The target was a YopX protein domain-containing protein, possibly a single domain of it: MMRTFEFRAWDKRKHTYRTADTLFDSVFITPRGKVRVLEDGDIDTDDLSDMIDIETYTGIRDSSEKKKKIFEGDIVHFKSEMISGLGIVKWNEKTGAWEIDDIRPRTKKRGHRIYPFYPEAAYRVDGNVHENPELLEAKK

The starting design was an 81-residue minibinder: SGEEEMRRVARELQEALREVQRLIEEGKITMQMIEEFAQQMRDLVYQFPTLVDEGVEAGQEEVKQAVKALTEALAEAVAQQ

Nothing was measured at the bench; every structure and outcome here came from computational prediction.

The binder rested helices 2 and 3 against the target's strands and adjoining loops. Helix 2 ran from target L23 and F24, across F28 and I43, to the region of T30, P31 and R36. Helix 3 covered target T45, D42, G41 and F24. Among these packing contacts, binder D53 and K68 formed salt bridges, and binder R42 hydrogen-bonded to the target's backbone. All replacements were in the binder, each mutant being built on and compared with the current lead, initially this design.

## Mutant 1

I called D to Q at position 53, with K to Y at position 68, a heavy loser for predicted binding. Binder D53 had bridged to target R36, and binder K68 to target D42. No reliable pose emerged, plausibly because both charge pairs were gone.

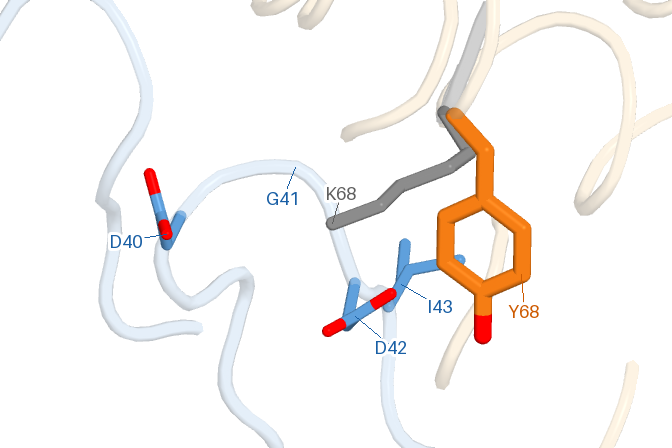
K to Y at position 68, overlaid on the earlier pose, with the old side chain gray, the new one orange, and target D40, G41, D42 and I43 blue. These views use one predicted model apiece and draw its polar contacts as dashes; the text follows the consensus of the predictions, so the two can differ.

## Mutant 2

With A to L at position 38 and K to F at position 68, predicted affinity decreased sharply. Binder A38 had touched target L23, and the mutant could not be placed confidently. Leucine may have crowded that spot, while phenylalanine could not replace lysine's charge opposite target D42.

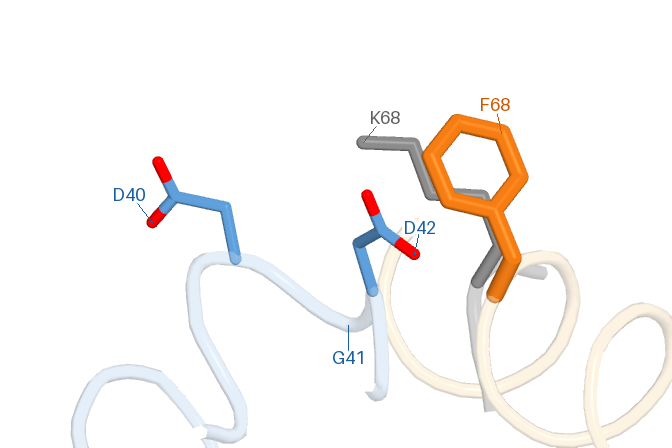
K to F at position 68, beside target D40, G41 and D42.

## Mutant 3

With E to Y at position 35 and A to Y at position 38, the prediction was that the binder might well bind less avidly. Both original helix 2 residues had leaned on target L23. Two large rings a turn apart perhaps fitted poorly there, though the pose was too uncertain to tell.

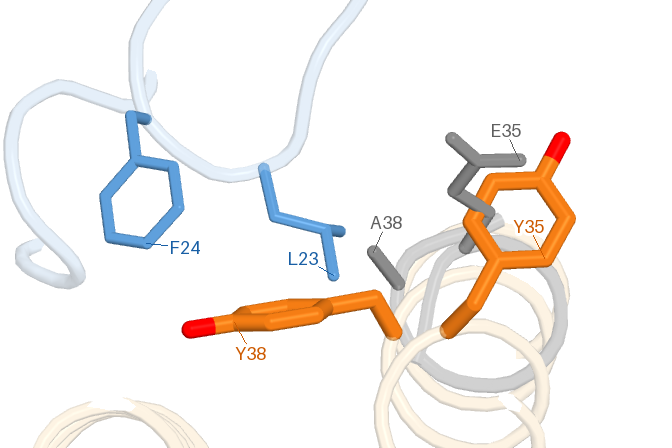
E to Y at position 35 and A to Y at position 38, near target L23 and F24.

## Mutant 4

Predicted binding after K to R at position 64 and K to I at position 68: greatly reduced, tentatively. These helix 3 lysines had contacted target T45 and D42, respectively. No dependable pose remained; I suspected the missing salt bridge to target D42, but could not clear the arginine.

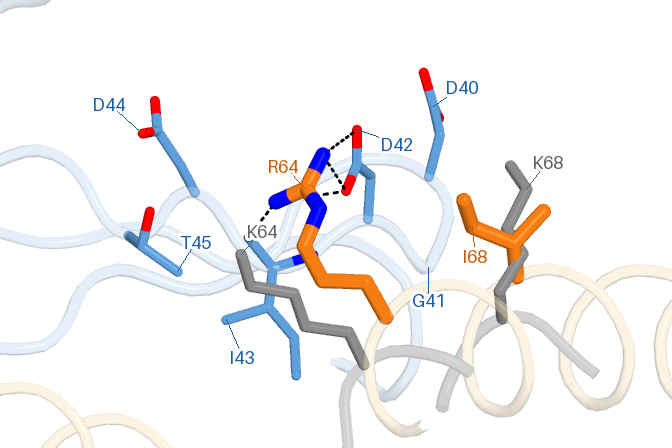
K to R at position 64 and K to I at position 68, along target D40 through T45.

## Mutant 5

With R to E at position 42 and D to I at position 53, the modelled binder appeared to bind far less tightly, and its placement was unresolved. Binder R42 had hydrogen-bonded to the backbone of target T22 and L23. Glutamate could not donate those bonds and might have repelled target D21, while isoleucine offered nothing polar to target T30 or R36.

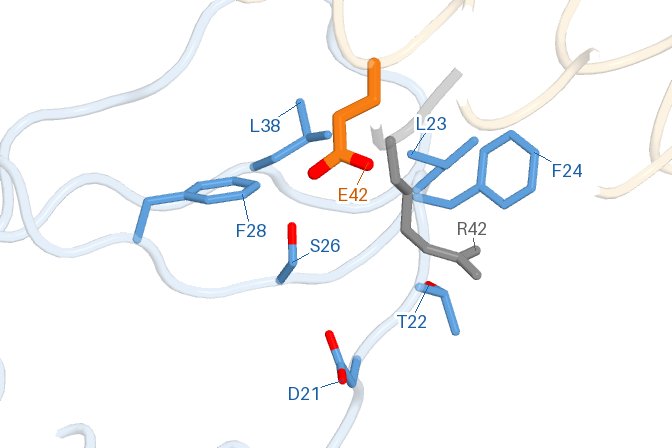
R to E at position 42, near target D21, T22, L23 and F24.

## Mutant 6

I called Y to M at position 46, with T to I at position 50, a winner for predicted binding. Both helix 2 positions kept their partners, target F28 and P31 respectively. Flexible methionine may have settled better against the phenyl ring, and isoleucine may have better matched the nonpolar proline. Neither was tested alone, and both were carried into the current lead.

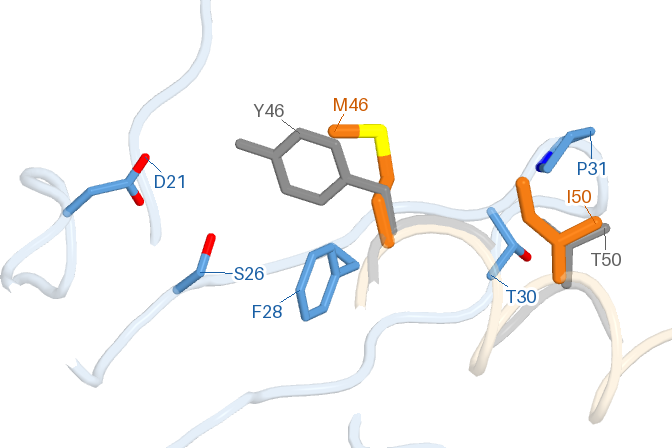
Y to M at position 46 and T to I at position 50, with target F28, T30 and P31.

## Mutant 7

For the mutant with D to Q at position 53 and A to V at position 75, computed affinity fell steeply. No trustworthy pose showed why. Glutamine lacked the charge that had paired with target R36, and valine added bulk where binder A75, on helix 3, had met target F24.

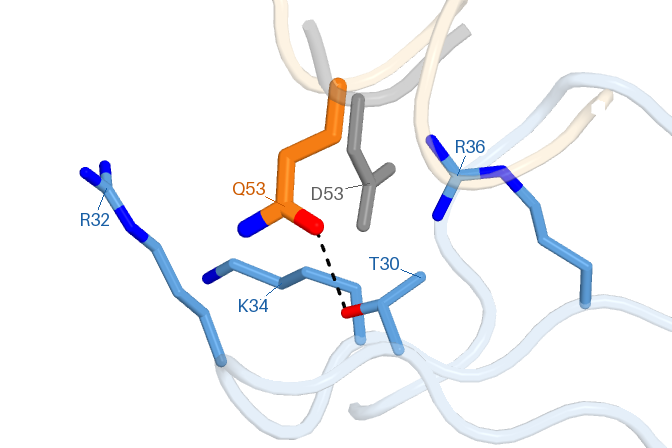
D to Q at position 53, among target T30, R32, K34 and R36.

## Mutant 8

With I to T at position 50 and D to N at position 53, modelling suggested the binder might well bind much less avidly. The first undid the earlier replacement beside target P31. The second kept aspartate's size but removed its charge, hinting that shape alone did not satisfy target R36. The new contacts could not be assigned.

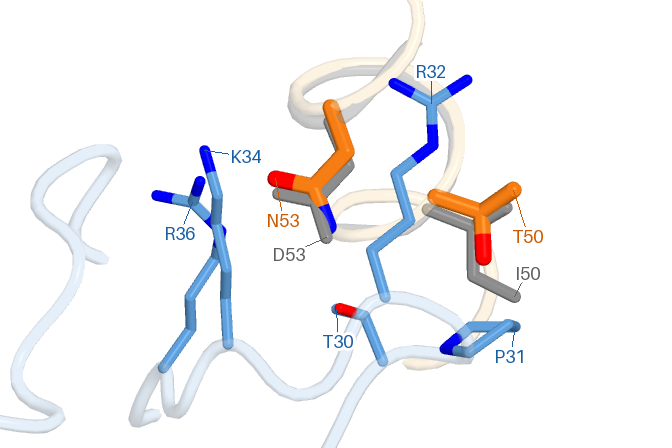
I to T at position 50 and D to N at position 53, overlaid on the earlier pose near target T30, P31 and R36.

## Mutant 9

Computed binding after R to N at position 42 and D to E at position 53: much reduced, tentatively. Binder N42 hydrogen-bonded to target S26 instead of the T22 and L23 backbone. Binder E53 kept the bond to target T30 but lost the bridge to R36, suggesting that reach mattered as well as charge. Packing by binder A38, V52 and A75 also disappeared.

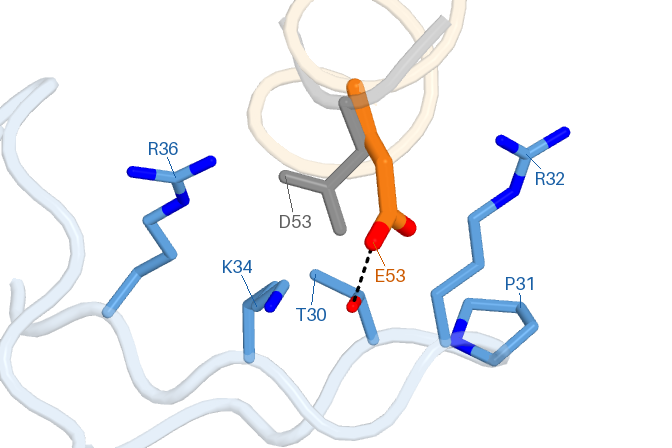
D to E at position 53, beside target T30, R32 and R36.

## Mutant 10

With M to L at position 41 and R to I at position 42, the binder appeared to hold far less tightly in the prediction. Binder M41 had rested against target F24, and isoleucine's side chain could not reproduce arginine's bonds to the target backbone. Either change could have mattered, as no convincing pose was found.

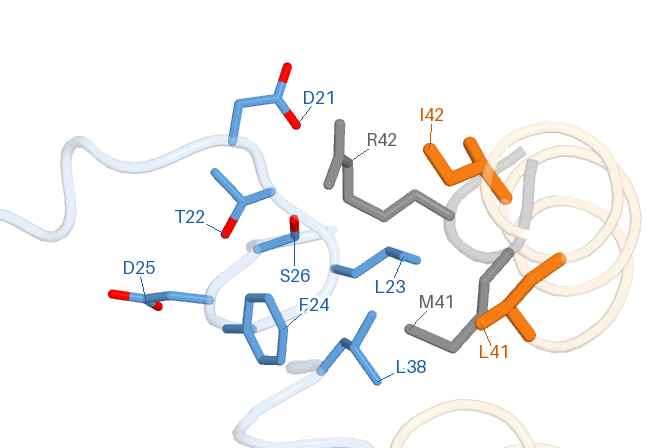
M to L at position 41 and R to I at position 42, near target T22, L23 and F24.

## Mutant 11

I called V to M at position 67, with V to Y at position 78, a loser for predicted binding by a wide margin. On helix 3, binder V67 had sat against target G41, while binder V78 only grazed target L23. Larger side chains may have obstructed the helix's approach, but the uncertain pose left this a guess.

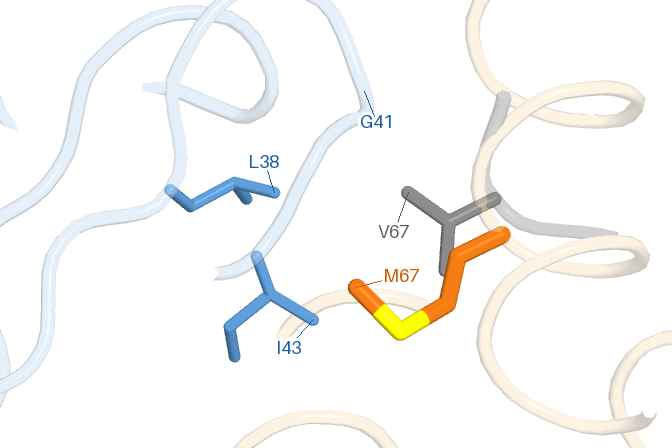
V to M at position 67, facing target L38, G41 and I43.

## Mutant 12

With A to F at position 38 and R to Y at position 42, modelled affinity dropped substantially. Binder F38 reached target L23 and F24, and binder Y42 hydrogen-bonded to target D21 in place of arginine's backbone bonds. Although binder D53 and K68 gained contacts, binder V45 left target F28 and I43, and binder I50 left target P31. The rings may have levered the middle of helix 2 away.

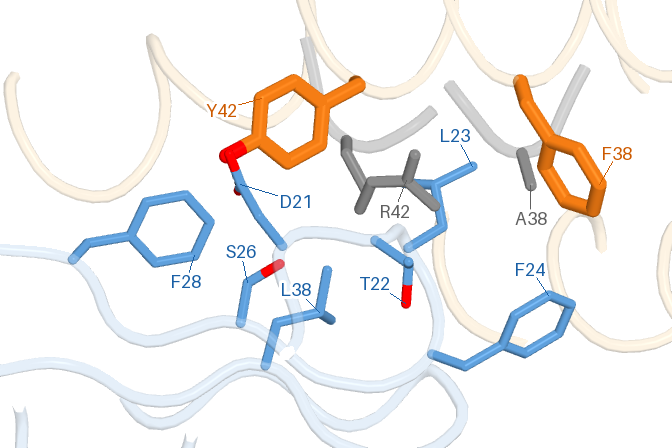
A to F at position 38 and R to Y at position 42, by target D21, T22, L23 and F24.

## Mutant 13

With D to Q at position 53 and V to Q at position 67, the binder might well, by prediction, bind far less avidly. It had no well-defined pose. Plausible costs were the lost charge opposite target R36 and a polar amide where valine had fitted against target G41.

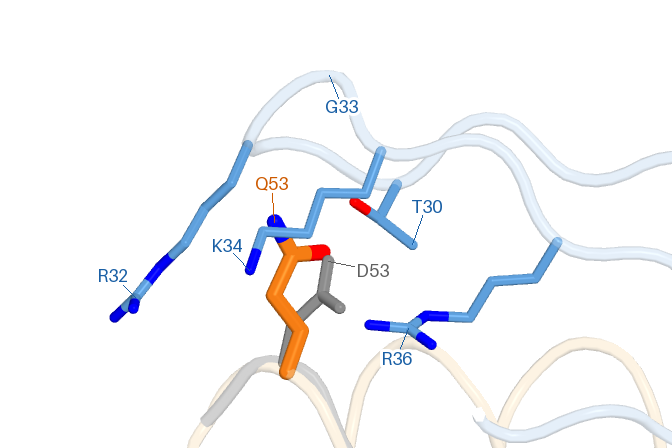
D to Q at position 53, overlaid on the earlier pose among target T30, R32, K34 and R36.

## Mutant 14

Expected binding after M to V at position 46 and I to W at position 50: strongly reduced, tentatively. Valine, shorter and less suited to helices, may have fallen short of target F28, while tryptophan may have been too large beside target P31. The predicted arrangement was too doubtful to check either idea.

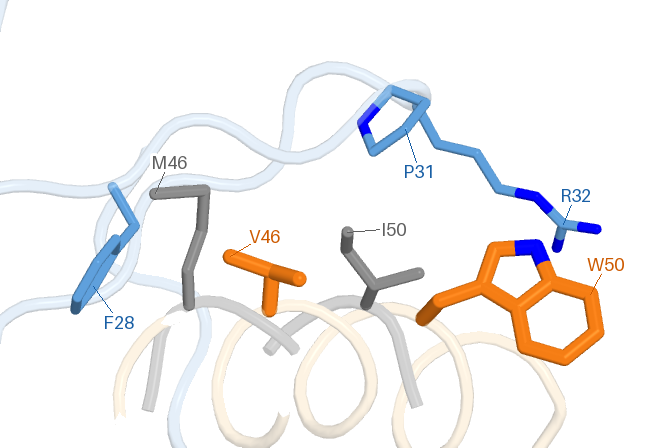
M to V at position 46 and I to W at position 50, with target F28, P31 and R32.

## Mutant 15

With E to Q at position 35 and K to G at position 64, the modelled binder appeared to bind less tightly. Position 35 only brushed target L23, before and after. Glycine gave up lysine's contact with target T45, which also lost binder V52. Missing packing or a more flexible helix 3 could have explained the decline.

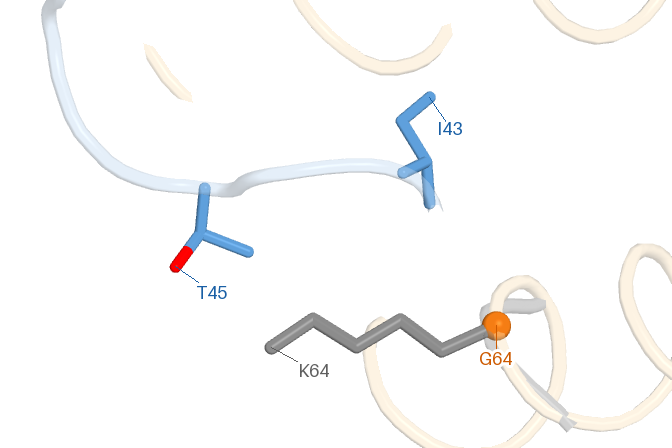
K to G at position 64, near target I43 and T45.

## Mutant 16

I called P to F at position 49, with A to P at position 58, a big winner for predicted binding. Binder F49 kept proline's contacts with target F28 and R36 and added I43. Binder V67 also reached target I43, while binder K68 gained packing against target G41 and a hydrogen bond to the D40 backbone.

The ring plausibly filled space over the strands, and removing proline may have steadied helix 2. Position 58, in a loop, made no lasting target contact in either form, but proline there could have helped by stiffening the binder. Both replacements joined the current lead.

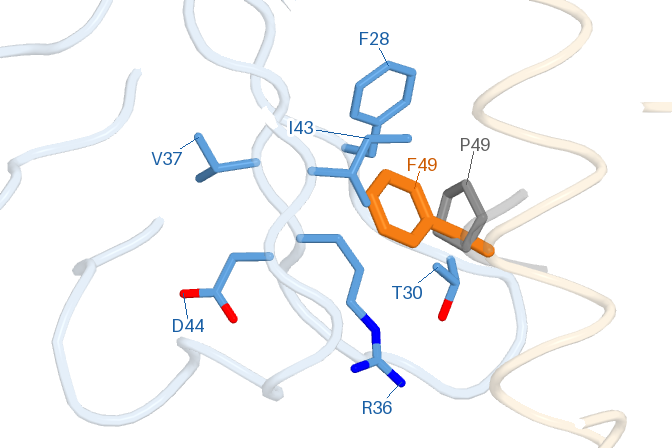
P to F at position 49, among target F28, R36 and I43.

## Mutant 17

For the mutant with D to Y at position 53 and T to Y at position 71, predicted affinity decreased greatly. Binder Y53 touched only target R32, forfeiting the bonds to T30 and R36, and binder I50 and V52 lost their contacts. Binder Y71 kept threonine's partners and added a hydrogen bond to target D40. That bond and new packing by binder A38, M41 and V45 apparently could not compensate.

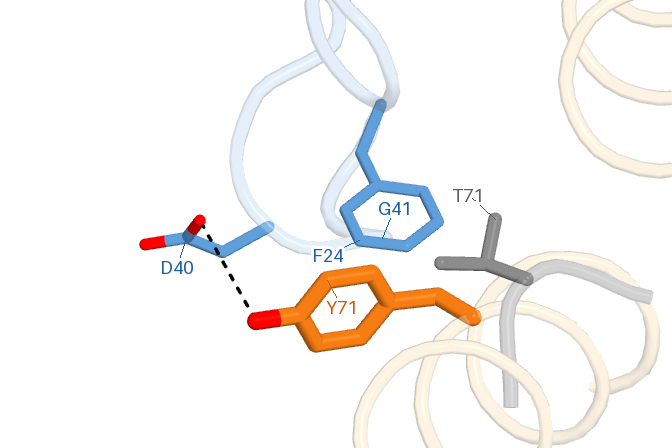
T to Y at position 71, beside target F24, D40 and G41.

## Mutant 18

With F to Y at position 37 and K to I at position 64, the binder appeared to bind about as tightly in the prediction. Position 37, on helix 2, had no consistent target contact either way. Binder I64 met target I43 as lysine had, suggesting the charge was dispensable. Binder R42 gained a backbone bond to target T22, while binder V52, K68 and T71 shed some packing. Neither replacement was kept.

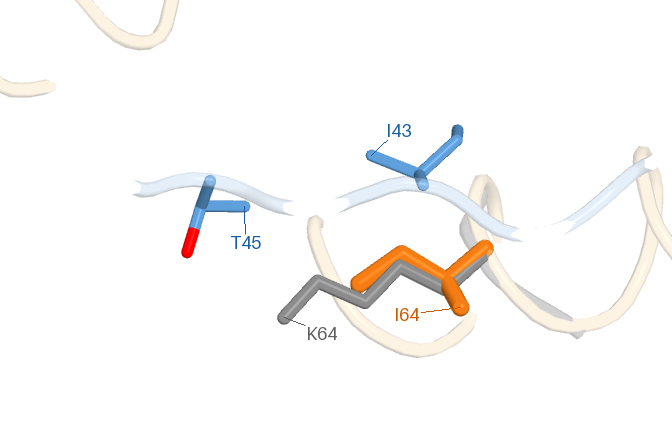
K to I at position 64, near target I43 and T45.

## The final design

Mutant 16 was the best overall, with predicted binding far better than at the start and a confidently modelled interface. It carried Y to M at position 46, P to F at position 49, T to I at position 50 and A to P at position 58.

Its sequence was: SGEEEMRRVARELQEALREVQRLIEEGKITMQMIEEFAQQMRDLVMQFFILVDEGVEPGQEEVKQAVKALTEALAEAVAQQ

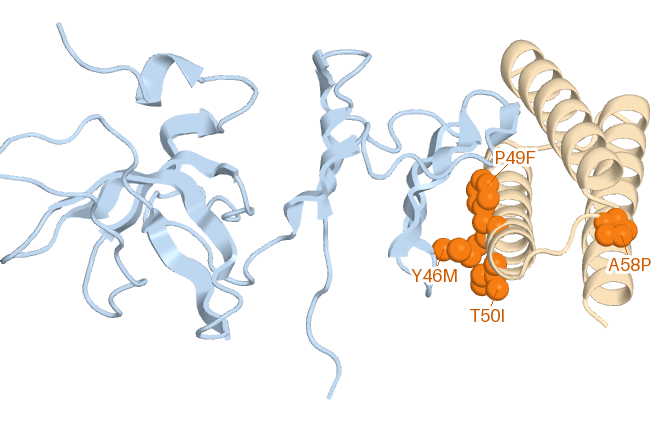
The final complex, with the target pale blue, the binder pale orange and side chains differing from the start as orange spheres.

## What the target wanted

The predictions favored a nonpolar center on helix 2: binder V45, M46, F48 and F49 over target F28 and I43, and binder I50 against target P31. Flexible methionine at 46, an aromatic ring at 49 and a medium aliphatic side chain at 50 made the best combination, alongside the loop proline at 58. These gains came in pairs, so individual credit remained uncertain.

Around that center, they favored keeping three polar anchors: aspartate at binder position 53 for target T30 and R36, arginine at 42 for the target backbone at L23, and lysine at 68 for target D42. Every mutant that altered one fared far worse, even with glutamate at 53, although each also carried a second replacement. On helix 3, binder V67, T71 and L74 covered the surface around target G41 and F24, while position 64 seemed to need a side chain for packing more than a charge.

The predictions argued against extra bulk at binder positions 38 and 67, valine at 46 combined with tryptophan at 50, and glycine at 64. New contacts at the edges did not pay off when the central packing or a polar anchor was lost.